The target, alpha-like toxin Lqh3 from the scorpion Leiurus hebraeus: VRDGYIAQPENCVYHCFPGSSGCDTLCKEKGGTSGHCGFKVGHGLACWCNALPDNVGIIVEGEKCHS

The starting antibody Fv: VH: EVQLVESGGGLVQPGGSLRLSCAASGFTFSDSLDNWVRQAPGKGLEWVGEIISVNNRQTTHYAESVKGRFTISRDDSKNSLYLQMNSLKTEDTAVYYCARQPVSVTDDDDPDQYKMPWGQGTTVTVSS VL: DIVMTQTPLSLSVTPGQPASISCKSSQSLDYGPIGTPLNWVLQKPGQSPQRLIYEVSKRDSGVPDRFSGSGSGTDFTLKISRVEAEDVGVYYCMQMRTHITFGQGTKLEIK

A model of the two together, with the target as the first chain:
């Protein structure tokens, strides 16, 4: 398992907004234990997940988001 | 009970300055999205600016009408939000409200983390 | 800026009758699985604004169940199933996908 900013295809964050439990829900649906809305330099507000299964992508530092 | 109280409003001449305060009680804000919103007499609500605080990083954004003249800041030791208003214009006359909310819910059983309280407002009048 | 357009801007309702307020945004407010940051705010006469509904349809604590919100994308609706005298005031839709922007407000009055 891994902690990290959960990735969409092509190394893109899931943006989030304050006051929502959406990140926690998403992280649990993907097999993690919890999640929250964090701040990622260069991306803004983005979902962080704890204990994601190894087959769920997390953001790779230094690679661009291609959406 | 979560409460926000604004203060610091008053009568000021064009070109003057005021500093508004927004003191929170009943909840300690840490990582949060904080907003100032104003309402000119007889008009609707207008966003003034925000400060987003996450992981000891803060970013601010302002409405074009106030950019360069207004500055939002926080003092976490006082659980307070501030609006420094410089170079005031008659168009800045309004009731000013603060609204604050946590960035994330960290305890689903804490209903206060889902709230977005508003203060009661403080009146700023800019006139000659 | 995301422009929020409300209709109607004024609404006069007989007590006990339903009311409906529409809000349209200039851009989609959806964040996919994260949700949709569309809120409804009521400002009662002489009072500060208070949030009623968040995430399109979730009622804040203490808000009566006669208030309901719905919609997605760019089209949102607030409904009051049976209007009461205490419901008078100005209703604003408020988006938080970017920085806050508000609709123009809908003034609800009792006939």
């Amino acid at each position: 398992v891994r902690d990290g900013y959960i990735a969409q295809p092509e190394n893109c964050v899931y943006h989030c907004f304050p006051g929502s439990s959406g990140c926690d829900t998403l992280c649990k649906e993907k097999g993690g234990t919890s999640g929250h809305c964090g701040f990622k330099v260069g991306h803004g507000l983005a979902c962080w997940c704890n204990a994601l299964p190894d087959n769920v992508g997390i953001i790779v530092e230094g690679e661009k988001c291609h959406s | 009970e979560v409460q926000l109280v604004e203060s610091g409003g008053g009568l000021v001449q064009p070109g003057g300055s005021l500093r508004l305060s927004c003191a929170a009680s009943g909840f300690t804000f840490s990582d949060s999205l904080d907003n100032w919103v104003r309402q000119a007499p007889g008009k609707g609500l207008e966003w003034v600016g925000e400060i987003i605080s996450v992981n000891n990083r803060q970013t601010t954004h302002y409405a074009e009408s106030v950019k360069g003249r207004f500055t939002i800041s926080r003092d976490d030791s006082k659980n307070s939000l501030y609006l420094q208003m410089n170079s005031l214009k008659t168009e800045d006359t309004a009731v000013y409200y603060c609204a604050r909310q946590p960035v994330s819910v960290t305890d689903d059983d804490d209903p206060d983390q889902y709230k977005m309280p508003w203060g009661q407002g403080t009146t700023v009048t800019v006139s000659s | 800026d995301i422009v929020m357009t409300q209709t109607p801007l004024s609404l006069s309702v007989t007590p006990g009758q339903p009311a409906s307020i529409s809000c349209k945004s200039s851009q989609s407010l959806d964040y996919g699985p994260i949700g949709t940051p569309l809120n409804w705010v009521l400002q009662k006469p002489g009072q500060s604004p208070q949030r009623l509904i968040y995430e399109v349809s979730k009622r804040d604590s203490g808000v009566p169940d006669r208030f309901s919100g719905s919609g997605s994308g760019t089209d949102f609706t607030l409904k009051i199933s049976r209007v009461e005298a205490e419901d008078v005031g100005v209703y604003y839709c408020m988006q938080m996908r970017t920085h806050i922007t508000f609709g123009q407000g809908t003034k609800l009055e009792i006939k």

The site comprised the toxin's loop from Tyr14 to Ser20, the helix that follows it, and strand residues His36 to Phe39, Leu45 and Cys47. Light CDR-L1 lay against the loop and helix, heavy CDR-H3 hydrogen-bonded to the toxin backbone at Gly19 and Cys37, and heavy CDR-H2 covered toxin Phe39.

Antibody residues are marked heavy or light and numbered sequentially along each chain; unmarked residues are the toxin's. All structures and effects on binding were computed, and none was tested by experiment. Each candidate was built on and compared with the baseline, the best design up to that point.

The first candidate carried light I34N, at a CDR-L1 isoleucine that nestled among Tyr14, Cys16, Phe17, Gly22, Cys23, Leu26 and Cys47. It was a poorer predicted binder and was dropped. No reliable pose emerged, but burying an amide in this largely nonpolar patch would probably cost hydration for little return.

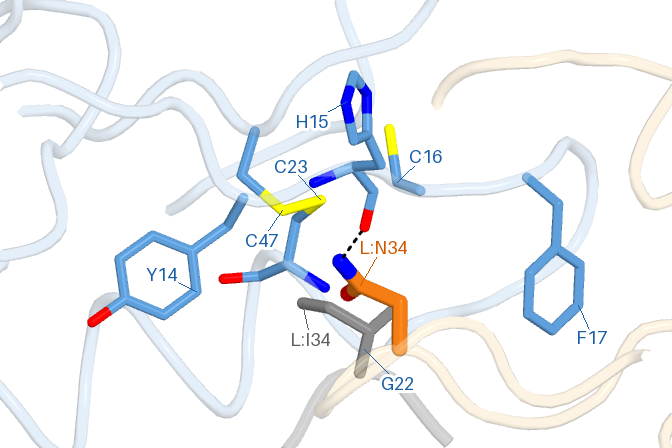
Light I34N, with the old side chain in gray, the new one in orange, and toxin Tyr14, His15, Cys16, Phe17, Gly22, Cys23 and Cys47 in blue. Here and below, any dashes link polar atoms that lie close in one sampled model; the text counts only contacts that most of the models share.

Light E55F+M96W replaced a CDR-L2 glutamate that touched Phe17 and hydrogen-bonded to Ser20, and a CDR-L3 methionine that grazed Phe17. The pair was predicted to destabilize the complex, so the baseline stood. The binding geometry became uncertain. Either the loss of the hydrogen-bonding group or the added aromatic bulk could have been responsible.

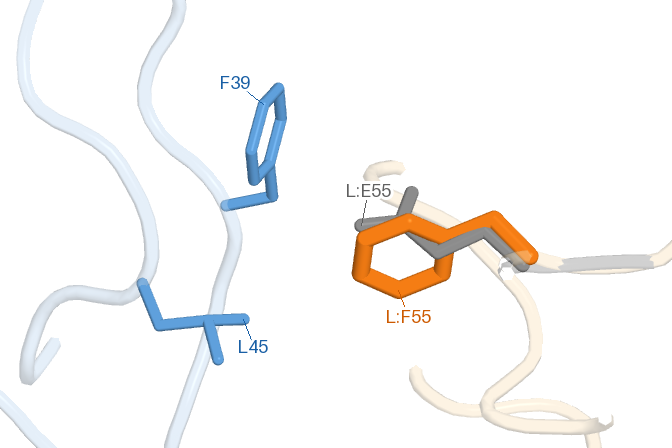
Light E55F with toxin Phe39 and Leu45, the old binder superimposed on the new pose.

Heavy V54I + light P33W enlarged a CDR-H2 valine resting on Gly38 and Phe39 and a CDR-L1 proline resting on Tyr14 and Leu26. The modelled interface probably deteriorated, and neither swap was kept. The new contacts could not be trusted, though crowding or the loss of proline's backbone restraint would be plausible costs.

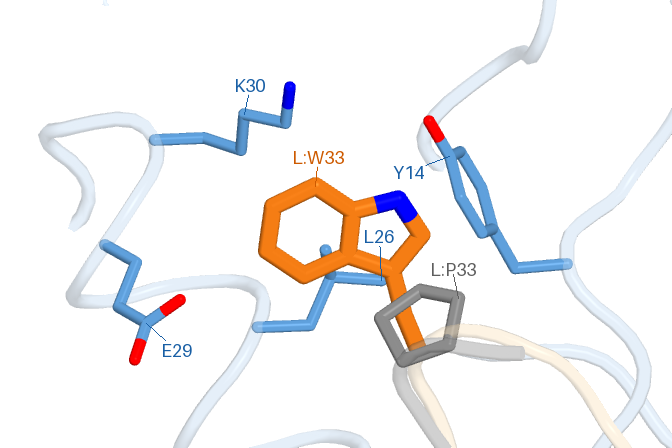
Light P33W with toxin Tyr14, Leu26, Glu29 and Lys30.

Light I34S put a small hydroxyl side chain in place of the isoleucine lodged between the toxin's loop and helix. This was predicted to be deleterious, and isoleucine stayed. The antibody could not be placed with confidence. Like asparagine, serine presumably offered too little nonpolar surface to the cysteines and aromatic rings there.

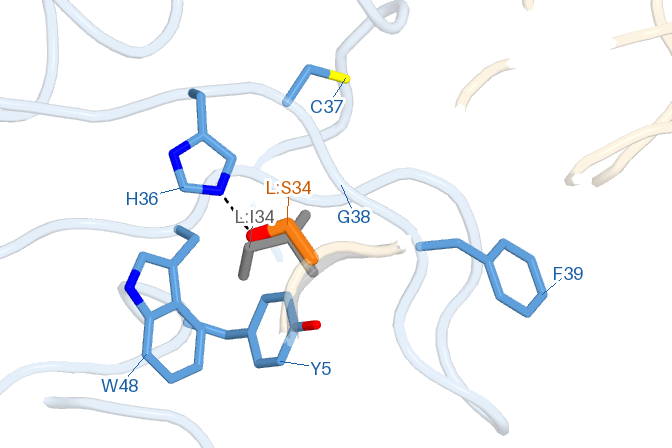
Light I34S with toxin Tyr5, His36, Cys37, Gly38, Phe39 and Trp48, the old binder superimposed on the new pose.

Heavy S104V + light I34V shortened the same isoleucine and replaced a CDR-H3 serine that touched His36 and hydrogen-bonded to the Cys37 backbone. The combination was predicted to be roughly neutral and was not adopted. Heavy Val104 still met His36 but lacked the hydrogen bond, while the packing of light Val34 shrank to Cys16 and Gly22. New contacts, from heavy Val103 to Pro18 and light Lys58 to Ser21, may have offset these and other packing losses.

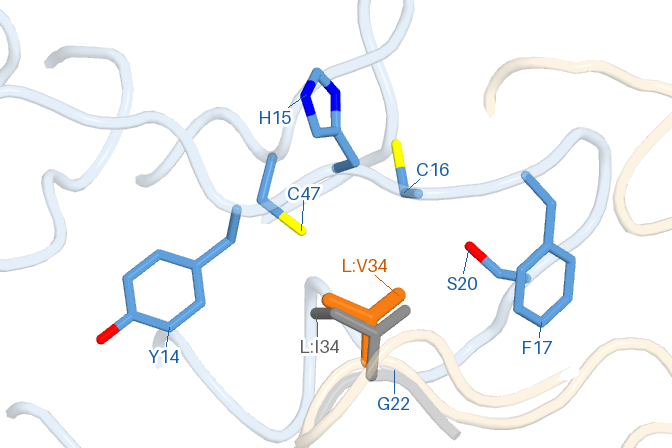
Light I34V with toxin Tyr14, His15, Cys16, Phe17, Ser20, Gly22 and Cys47.

In light P37V, valine replaced a CDR-L1 proline that leaned on Phe17. The result was a poorer predicted binder, leaving the baseline unchanged. Its pose was unresolved. Since valine is also nonpolar, the proline ring may have mattered for its shape or its hold on the loop.

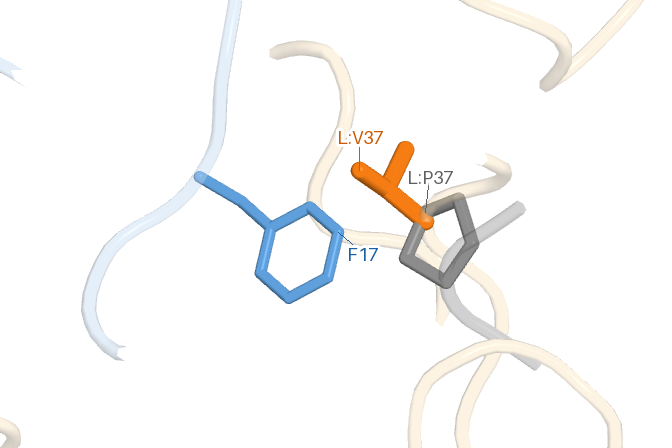
Light P37V with toxin Phe17.

Heavy R57L exchanged a CDR-H2 arginine that lay across Phe39 and Val41. The modelled interface improved, and this candidate became the baseline. Leucine retained the Phe39 contact. Farther away, heavy Asp107 gained a backbone hydrogen bond with Asp24, heavy Asp108 no longer sat close to that like charge, and light Pro33 lost touch with Leu26. An uncharged side chain probably suited the hydrophobic surface better, although the CDR-H3 shifts may also have helped.

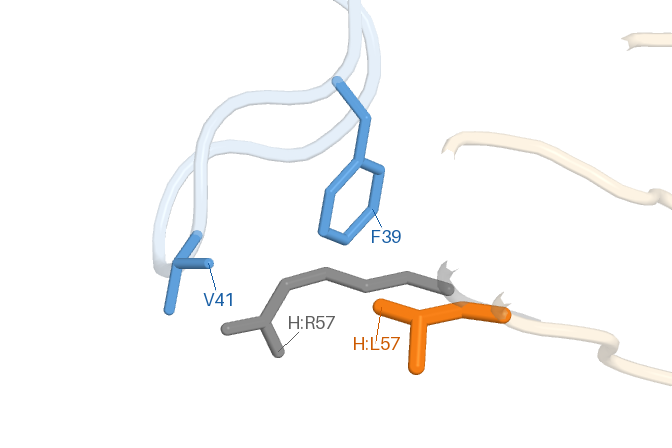
Heavy R57L with toxin Phe39 and Val41.

Next came heavy D107S + light Y31F. The CDR-H3 aspartate had hydrogen-bonded to Ser21 and Thr25 and made the backbone bond with Asp24, whose negative charge lay near its own; the CDR-L1 tyrosine had covered His15, Cys16 and Phe17. Together the swaps were predicted to stabilize the complex, and both were carried forward. Heavy Ser107 kept the backbone bond and formed hydrogen bonds to Asp24 and Lys28, while light Phe31 preserved the tyrosine's contacts. Relief of charge repulsion was a likely reason, but neither swap was tried alone.

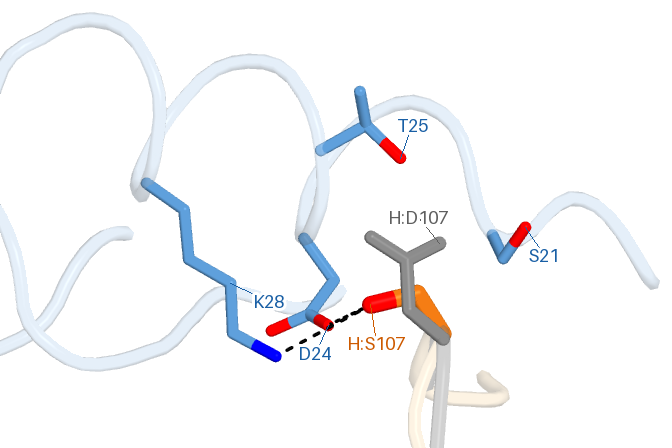
Heavy D107S with toxin Ser21, Asp24, Thr25 and Lys28.

Heavy L33I + light G35S altered a CDR-H1 leucine seated on Pro18 and a CDR-L1 glycine at the fringe of Phe17. This candidate was a far poorer predicted binder and was discarded. It had no dependable pose to explain the drop. Branching nearer the backbone may have spoiled the fit on Pro18, or CDR-L1 may have needed glycine's conformational freedom.

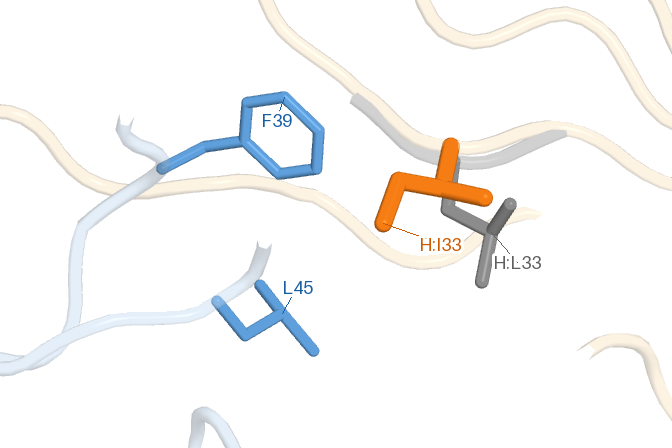
Heavy L33I with toxin Phe39 and Leu45, the old binder superimposed on the new pose.

Heavy Y114N + light I34A replaced a CDR-H3 tyrosine that touched Ser21 and the isoleucine spanning the nonpolar patch from Tyr14 to Cys47. The modelled interface deteriorated, and the baseline held. Heavy Asn114 hydrogen-bonded to the Gly19 backbone. Light Ala34 kept a backbone bond with Ser20 but packed only against Cys16 and Phe17, and light Glu55 lost its Ser20 hydrogen bond. Underfilling the patch was a plausible cause, though removing the tyrosine could have contributed.

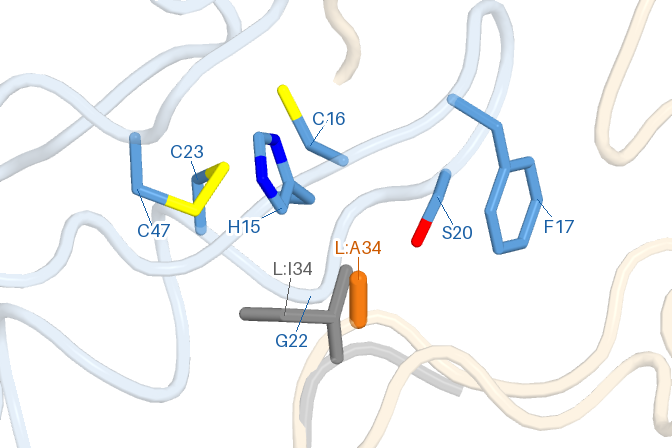
Light I34A with toxin His15, Cys16, Phe17, Ser20, Gly22, Cys23 and Cys47.

Heavy T106R introduced arginine where a CDR-H3 threonine had rested against Asp24. Predicted to be beneficial, the swap joined the baseline. The arginine only brushed Ser21 and Asp24, and heavy Val105 shifted from Ser20 to Gly19. These contacts did not explain the gain; a positive charge may simply have made this acidic loop more compatible with Asp24.

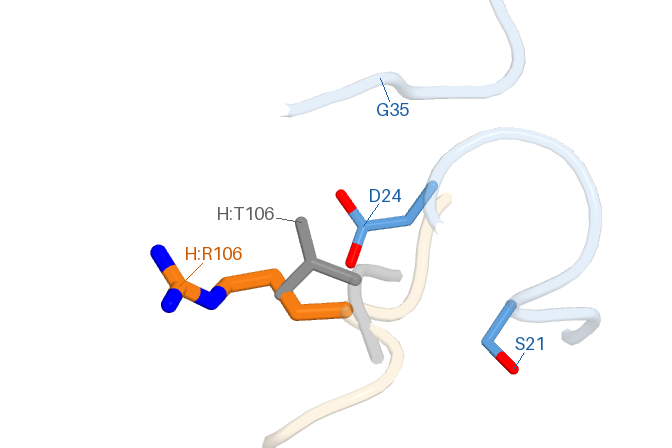
Heavy T106R with toxin Ser21, Asp24 and Gly35.

Heavy L57R restored the original CDR-H2 arginine in place of a leucine that by now only skimmed Phe39. The reversal was predicted to destabilize the complex slightly, so leucine remained. Arginine packed against Phe39, heavy Asn55 bonded to that residue's backbone, and heavy Val103 reached Pro18, but a salt bridge between heavy Asp108 and Lys28 was lost. That loss, or the charge beside a hydrophobic surface, may have outweighed the added contacts.

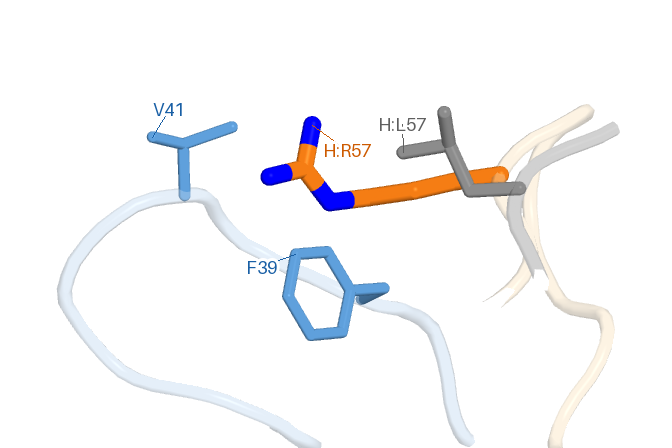
Heavy L57R with toxin Phe39 and Val41.

Heavy N55D placed a negative charge at a CDR-H2 position with no consistent toxin contact. Predicted binding was essentially unchanged, and the swap was not retained. The aspartate hydrogen-bonded to the Phe39 backbone, heavy Val103 met Pro18, and heavy Val105 met Ser20. The salt bridge from heavy Asp108 to Lys28 disappeared, perhaps cancelling those gains.

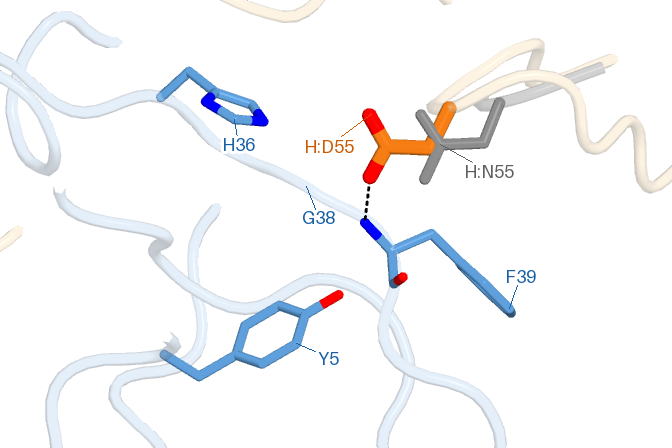
Heavy N55D with toxin Tyr5, His36, Gly38 and Phe39.

Heavy V103L + light M96F changed a CDR-H3 valine that touched Cys37 and shared a backbone hydrogen bond with Gly19, along with the CDR-L3 methionine at the edge of Phe17. The pair was predicted to be deleterious and was left out. Heavy Leu103 added Pro18 and Leu45 to the valine's contacts, light Phe96 met Phe17 and Pro18, and heavy Val105 engaged Ser20, while heavy Val54 lost Gly38. The richer contacts did not account for the result, though extra bulk around Pro18 may have introduced strain.

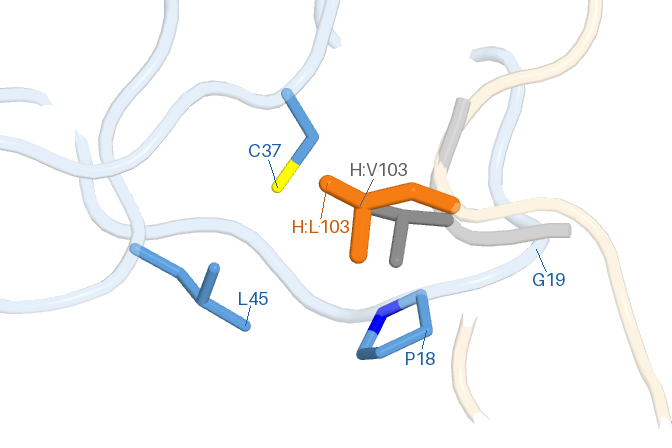
Heavy V103L with toxin Pro18, Gly19, Cys37 and Leu45.

The best design overall carried heavy R57L+T106R+D107S and light Y31F. It was a far better predicted binder than the starting antibody, with an interface modelled at moderate confidence.

Its sequence: VH: EVQLVESGGGLVQPGGSLRLSCAASGFTFSDSLDNWVRQAPGKGLEWVGEIISVNNLQTTHYAESVKGRFTISRDDSKNSLYLQMNSLKTEDTAVYYCARQPVSVRSDDDPDQYKMPWGQGTTVTVSS VL: DIVMTQTPLSLSVTPGQPASISCKSSQSLDFGPIGTPLNWVLQKPGQSPQRLIYEVSKRDSGVPDRFSGSGSGTDFTLKISRVEAEDVGVYYCMQMRTHITFGQGTKLEIK

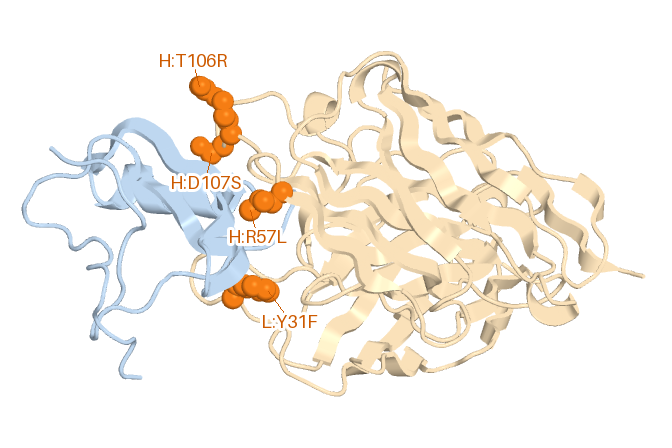
The whole final complex, with the toxin in pale blue, the antibody in pale orange, and side chains that differ from the start as orange spheres.

Against this toxin, the predictions favored a closely fitted nonpolar surface around Phe17 and Pro18. Light position 34 called for a branched hydrophobic side chain: isoleucine reached across the loop and helix, and valine was tolerated in a paired swap. Around it sat an aromatic ring at light 31, prolines at light 33 and 37, light Glu55 against Phe17, and heavy Leu33 on Pro18. Near Phe39, heavy Val54 supplied packing, and leucine was preferred to arginine at heavy 57.

In CDR-H3, the favored design kept hydrogen bonds from heavy Pro102 and Val103 to the Gly19 backbone and from heavy Ser104 to the Cys37 backbone. It faced Asp24 with a less acidic loop, carrying arginine at heavy 106 and serine at heavy 107, while heavy Asp108 paired with Lys28. The predictions argued against polar side chains at light 34, valine at light 37 and, most strongly, heavy L33I + light G35S. On the evidence of paired swaps, they also discouraged extra bulk around Phe17 and Pro18, even where it added contacts.